User: The target is a beta-lactamase hydrolase-like protein phosphatase-like domain-containing protein from Nitrosomonadaceae, possibly just one domain of it: MPMKPLTRLDANFSASPQIDAEDLPDIKAAGFRSVICNRPDSEDGGTHADHHLLEEAAKKLGLEFAYLPIVPGQINATNIASFKTIVANLPAPTVGYCRLGIRSKTLYERSR

The starting design is a 91-residue minibinder: GRERLARRVARLPERESDRFFRELARSVDPSNPERVEEAYALATAIRRLAEGLPRRVRRRFARQFDRFIEELYRRYWRALARRGGRSPLAA

Where do they meet?

Advisor: Mainly along binder helices 3 and 4. They face the target's loop residues P5, E43, D44, P72, R99 and L100, and its helical I102, while a binder loop reaches target M3, L6 and F32. All structures and binding outcomes here are computational estimates, and none has been measured.

User: The first candidate carries A41->L and Y73->F. Is it predicted to bind less well than the start?

Advisor: Yes, weaker binding is predicted. In the start, binder A41 in helix 3 rests against target P72, and binder Y73 in helix 4 against target L100. The candidate has no reliable modelled placement. Leucine may crowd the proline, or the tyrosine hydroxyl may matter, but the effects cannot be separated. The start remains the running best.

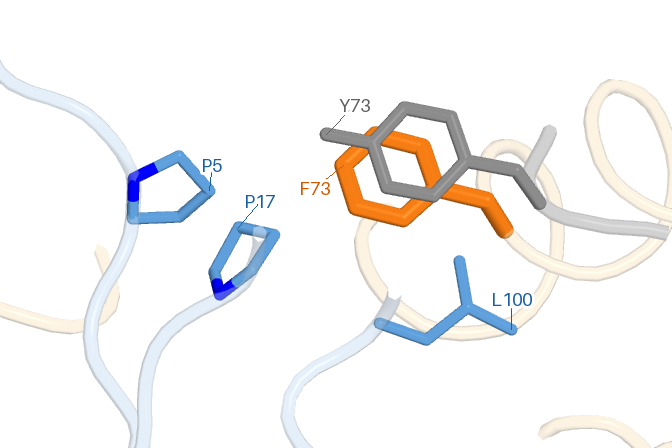
Binder Y73->F near target P5, P17 and L100, with the old side chain gray, the new one orange and target residues blue. These views use one predicted model apiece and draw its polar contacts as dashes; the discussion ignores those that don't recur across predictions.

User: Gain, loss or no change from F65->H?

Advisor: A predicted gain. Binder F65 in helix 4 merely lies against target D44, whereas histidine hydrogen-bonds to it. A polar ring plausibly suits a carboxylate better than a hydrophobic one does. Binder Y40 also settles against target D44, while binder L89 leaves target F32. This candidate becomes the running best.

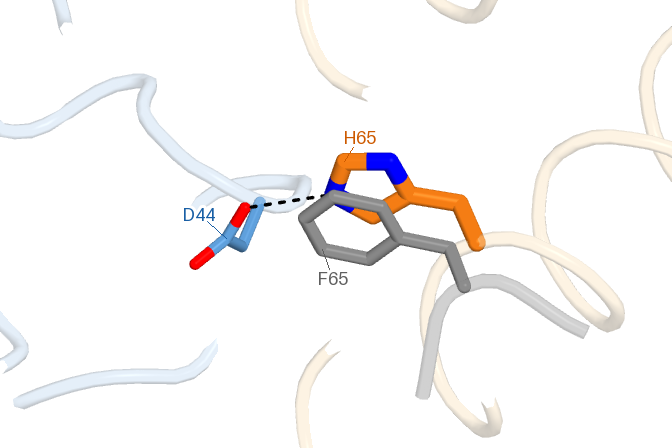
Binder F65->H beside target D44.

User: Does W77->R raise, lower or preserve predicted binding?

Advisor: It lowers predicted binding. Binder W77 in helix 4 spans target P5 and P17, while arginine reaches only P5. A broad aromatic face probably covers proline rings better than a flexible, charged chain. Binder Y73 picks up target P17, but binder Y40 loses its packing against target E43. The mutation is dropped.

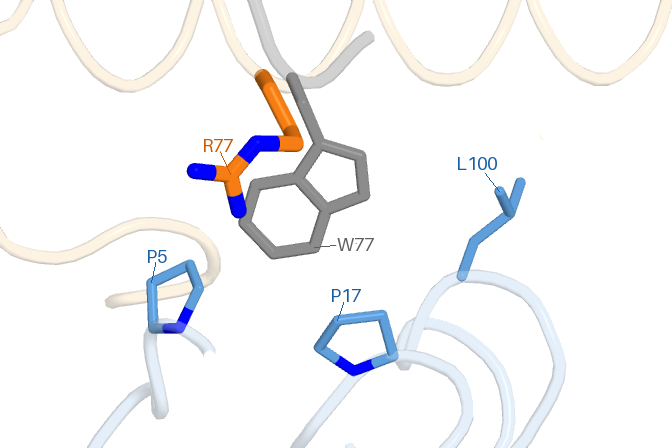
Binder W77->R near target P5, P17 and L100.

User: Is weaker binding than the running best expected from A41->Y, Y73->E and Y76->L?

Advisor: Yes, far weaker binding is expected. The original residues touch target P72, L100 and I102 respectively, and the new contacts are too uncertain to describe. Added bulk beside the proline, a charge beside the leucine and a lost ring beside the isoleucine could each disturb this nonpolar surface. None is kept.

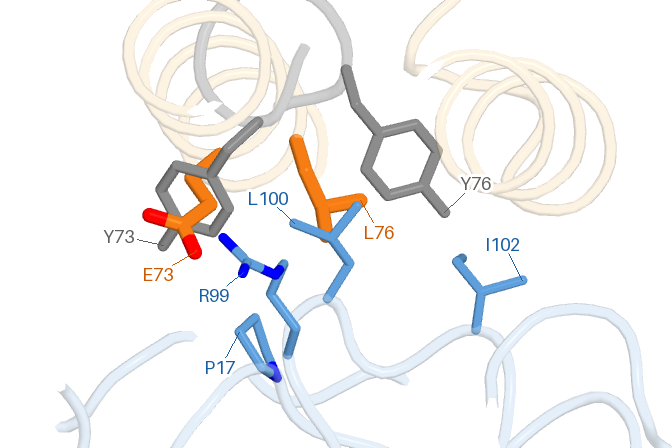
Binder Y73->E and Y76->L near target P17, R99, L100 and I102.

User: Gain, loss or no change from P33->L, R47->M and P88->V?

Advisor: A large predicted loss, so the running best stands. In helix 3, binder P33 meets target I102 and binder R47 meets target D44, while the binder's loop residue P88 has no steady partner. No dependable complex emerges. Removing a positive charge beside the aspartate is a plausible cause, though it is not isolated.

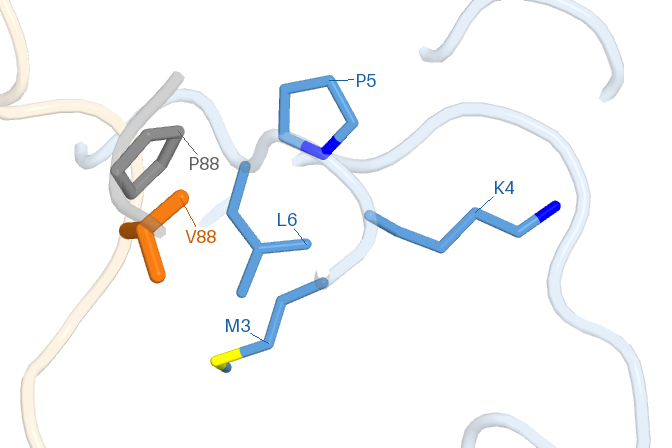
Binder P88->V near target M3, K4, P5 and L6.

User: Indicate whether V36->I, R47->M and L89->A together raise, lower or preserve modelled binding.

Advisor: They sharply lower predicted binding and are discarded. Binder I36 touches target I102 as valine does, but binder M47 and A89 let go of target D44 and M3 respectively. The binder shifts: its E34 forms a salt bridge with target R110 and its Y73 reaches target P17, while its P33 leaves target I102 and its Y40 loses packing against target E43 and D44. The new contacts apparently fail to compensate.

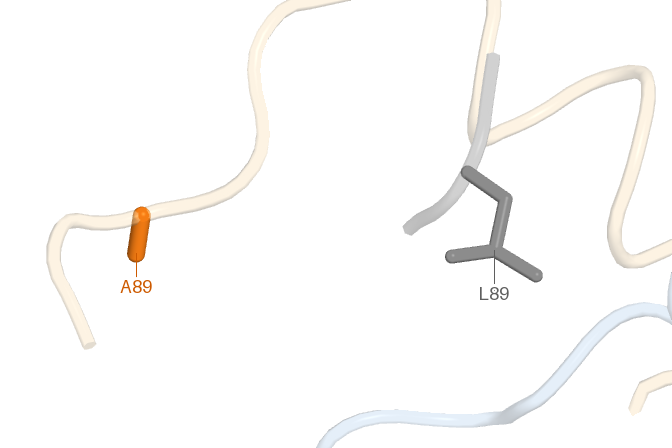
Binder L89->A, with the old binder overlaid on the new pose and no target residue close enough to draw.

User: Would a candidate with R2->A, W77->Q and L89->A be expected to bind less well than the running best?

Advisor: No, better binding is expected. The binder gives up a glancing contact from R2 in helix 1 to target G73, and the one from L89 to target M3. Its Q77 keeps target P5 but not P17. Meanwhile, binder Y40 gains target L100 and binder Y73 gains target P17. Closer central packing may outweigh peripheral losses, but the contacts do not clearly explain the result. All three mutations join F65->H in the running best.

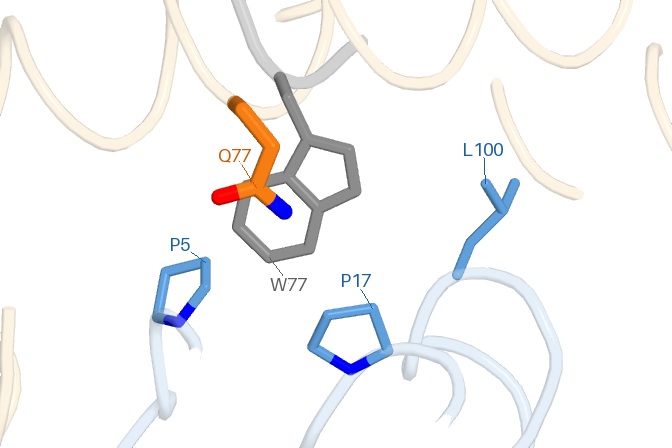
Binder W77->Q near target P5, P17 and L100.

User: Gain, loss or no change from R47->K, P88->W and A89->Q?

Advisor: A large computed loss. Binder R47 lies against target D44 and hydrogen-bonds to its backbone, binder P88 grazes target T7, and binder A89 has no lasting contact. The candidate cannot be placed reliably. Lysine keeps the charge but may lack arginine's reach, or the bulkier loop may fit poorly. Nothing carries forward.

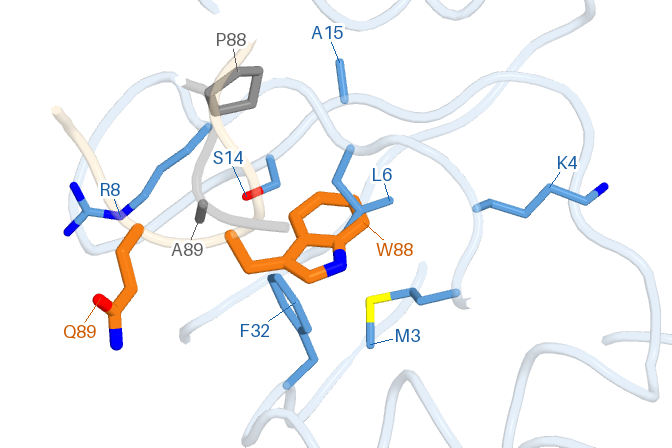
Binder P88->W and A89->Q overlaid on the earlier pose, near target M3, K4, L6 and F32.

User: Do P33->D, E37->R and Q77->R raise, lower or preserve predicted binding?

Advisor: They greatly lower expected binding and are set aside. Binder P33 and E37 both touch target I102, with E37 also forming a salt bridge to target R103, and binder Q77 touches target P5. The new arrangement is uncertain. Reversing the charge at binder position 37 could turn attraction into repulsion, and aspartate may suit the isoleucine poorly.

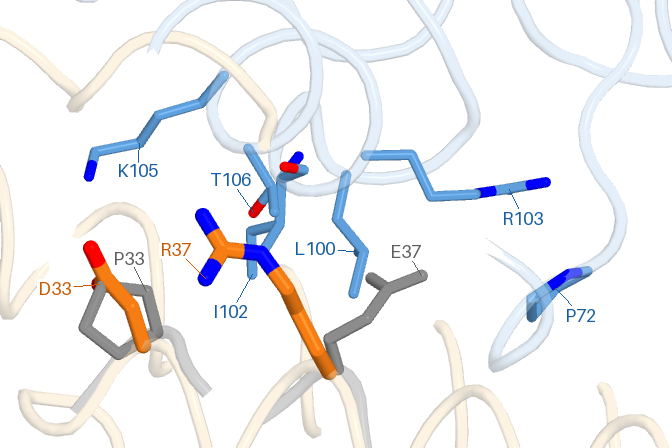
Binder E37->R and P33->D overlaid on the earlier pose, near target I102, R103, K105 and T106.

User: Is weaker binding predicted with E70->R, Q77->N and A91->L?

Advisor: Yes, much weaker binding is predicted. Binder E70 in helix 4 forms a salt bridge with target R99, binder Q77 meets target P5, and the binder's terminal A91 has no regular partner. Setting arginine against arginine is a likely liability, but with no trustworthy placement and other mutations present, that is an inference. The running best is unchanged.

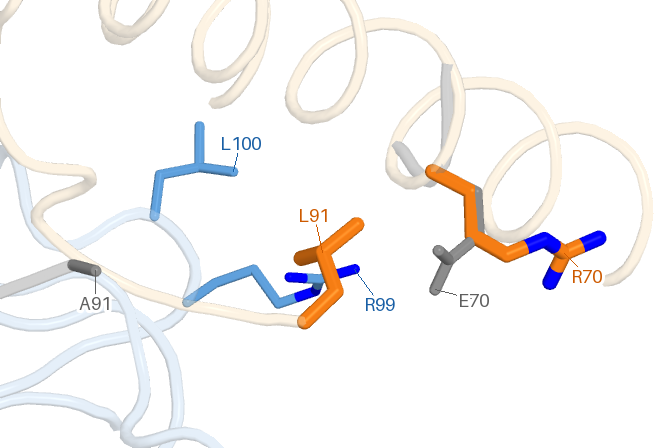
Binder A91->L and E70->R overlaid on the earlier pose, with target R99 and L100.

User: Gain, loss or no change from I69->F and P88->A?

Advisor: A large predicted loss, and neither is kept. Binder I69 in helix 4 sits against target R99, while binder P88 only brushes target T7. The candidate's contacts are unresolved. A rigid phenyl ring may not fit beside the arginine, although losing proline could also loosen the binder's loop.

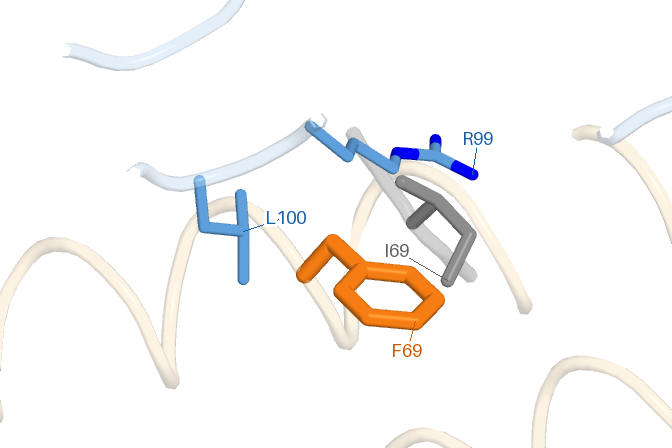
Binder I69->F near target R99 and L100.

User: Indicate whether V36->Q raises, lowers or preserves computed binding.

Advisor: It lowers predicted binding substantially. Binder V36 in helix 3 nestles against target I102, and with glutamine no convincing complex is found. This lone mutation suggests that a longer, polar side chain is a poor match for that hydrophobic partner. Valine stays.

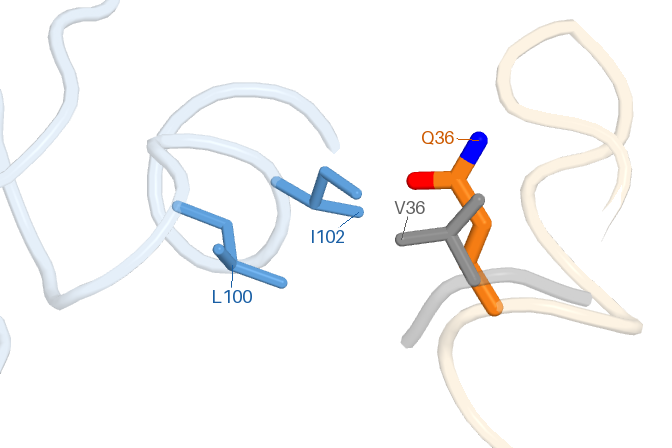
Binder V36->Q overlaid on the earlier pose, near target L100 and I102.

User: Is the candidate with A41->R and Y76->I expected to bind less well than the running best?

Advisor: Yes, far weaker binding is expected, so both mutations are dropped. Binder A41 meets target P72 and binder Y76 meets target I102, but their replacements cannot be positioned with confidence. Leucine, tyrosine and arginine at binder position 41 all appear in poorer candidates, which hints at limited room, though each comes with other mutations.

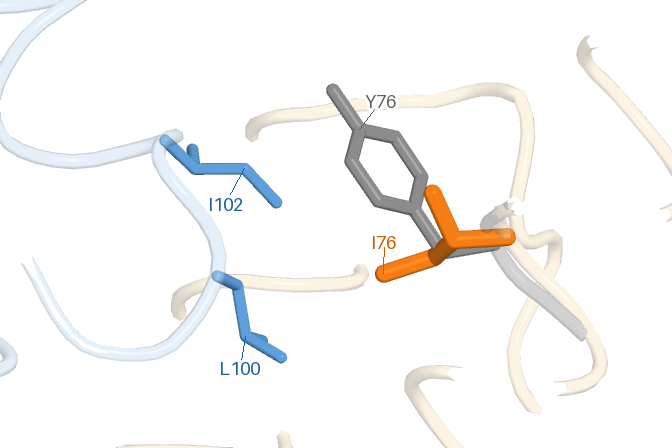
Binder Y76->I overlaid on the earlier pose, near target L100 and I102.

User: Gain, loss or no change from Q77->Y and A89->L?

Advisor: A predicted gain. Where binder Q77 touches only target P5, tyrosine covers P5 and P17 and hydrogen-bonds to the backbone of target L100. Binder L89 reaches target M3 and L6, which alanine does not. Aromatic packing, a polar anchor and hydrophobic loop contact may all contribute, and both mutations enter the running best.

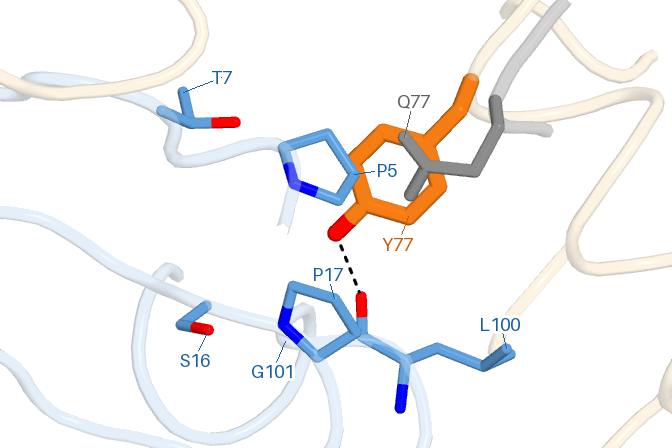
Binder Q77->Y near target P5, P17, L100 and G101.

User: Do T44->S, R47->M and I69->E raise, lower or preserve predicted binding?

Advisor: They lower modelled binding by a wide margin and are not retained. Binder T44 in helix 3 touches target P72, binder R47 holds target D44, and binder I69 lies along target R99. No reliable bound structure results. Serine removes a methyl group and methionine removes hydrogen-bond donors, and any attraction between glutamate and the target's arginine seems insufficient to rescue the combination.

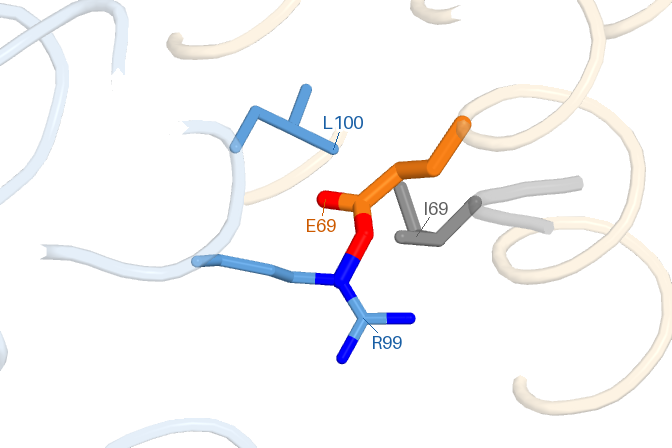
Binder I69->E near target R99 and L100.

User: Is weaker binding predicted with Y40->I?

Advisor: Yes, far weaker binding is predicted. Binder Y40 in helix 3 hydrogen-bonds to target E43 and D44 and fits among target E43, P72, R99 and L100. The candidate has no credible placement, probably because isoleucine offers neither the ring's reach nor its hydroxyl. Tyrosine stays.

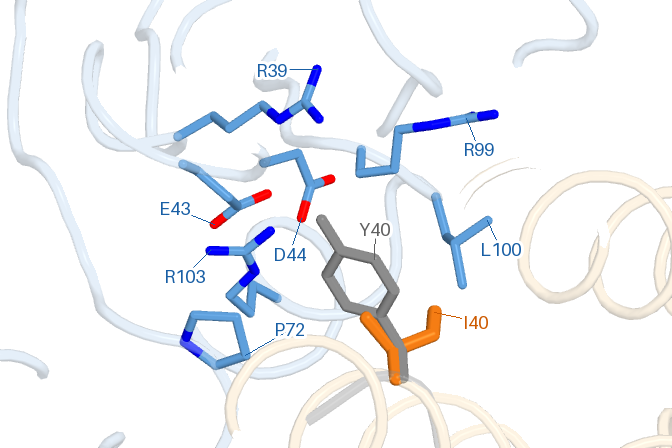
Binder Y40->I overlaid on the earlier pose, near target E43, D44, P72, R99 and L100.

User: Which design is best overall?

Advisor: The one with R2->A, F65->H and W77->Y relative to the start, its L89 having been removed and restored. It is predicted to bind far better than the start, with a confidently modelled interface. Its sequence is: GAERLARRVARLPERESDRFFRELARSVDPSNPERVEEAYALATAIRRLAEGLPRRVRRRFARQHDRFIEELYRRYYRALARRGGRSPLAA

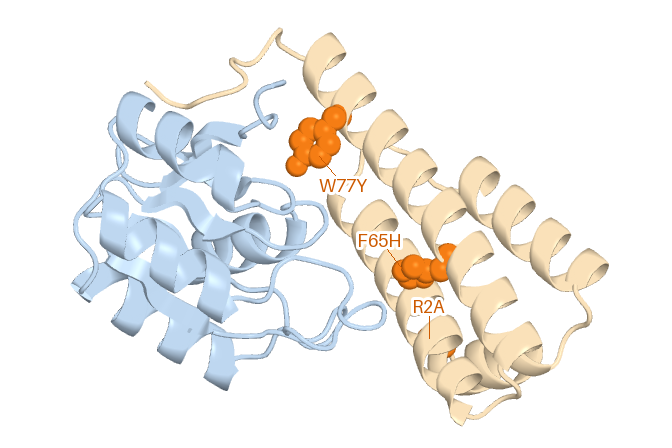
The whole final complex, with the target pale blue, the binder pale orange and side chains that differ from the start as orange spheres.

User: What does this target want from a binder?

Advisor: The predictions favor hydrogen-bond donors facing the acidic loop: binder Y40 at target E43 and D44, with binder H65 and R47 at D44. They also favor nonpolar packing around target I102, from binder P33, V36 and Y76. Single mutations support Y40, H65 and V36 most directly.

At binder position 77 they lean toward an aromatic ring over target P5 and P17, with tyrosine also bonding to the target backbone, although glutamine appears in an improved candidate. Binder Y73 covers target P17 and L100, and binder L89 adds peripheral packing that seems dispensable in some combinations.

Less certainly, since the evidence comes from combined mutations, they favor acidic binder E37 and E70 opposite target R103 and R99, compact binder A41 and T44 against target P72, and aliphatic binder I69 along target R99. On the binder, they argue against reversing those charges, enlarging positions 41 or 69, putting glutamine at 36 or arginine at 77, and replacing Y40 or R47.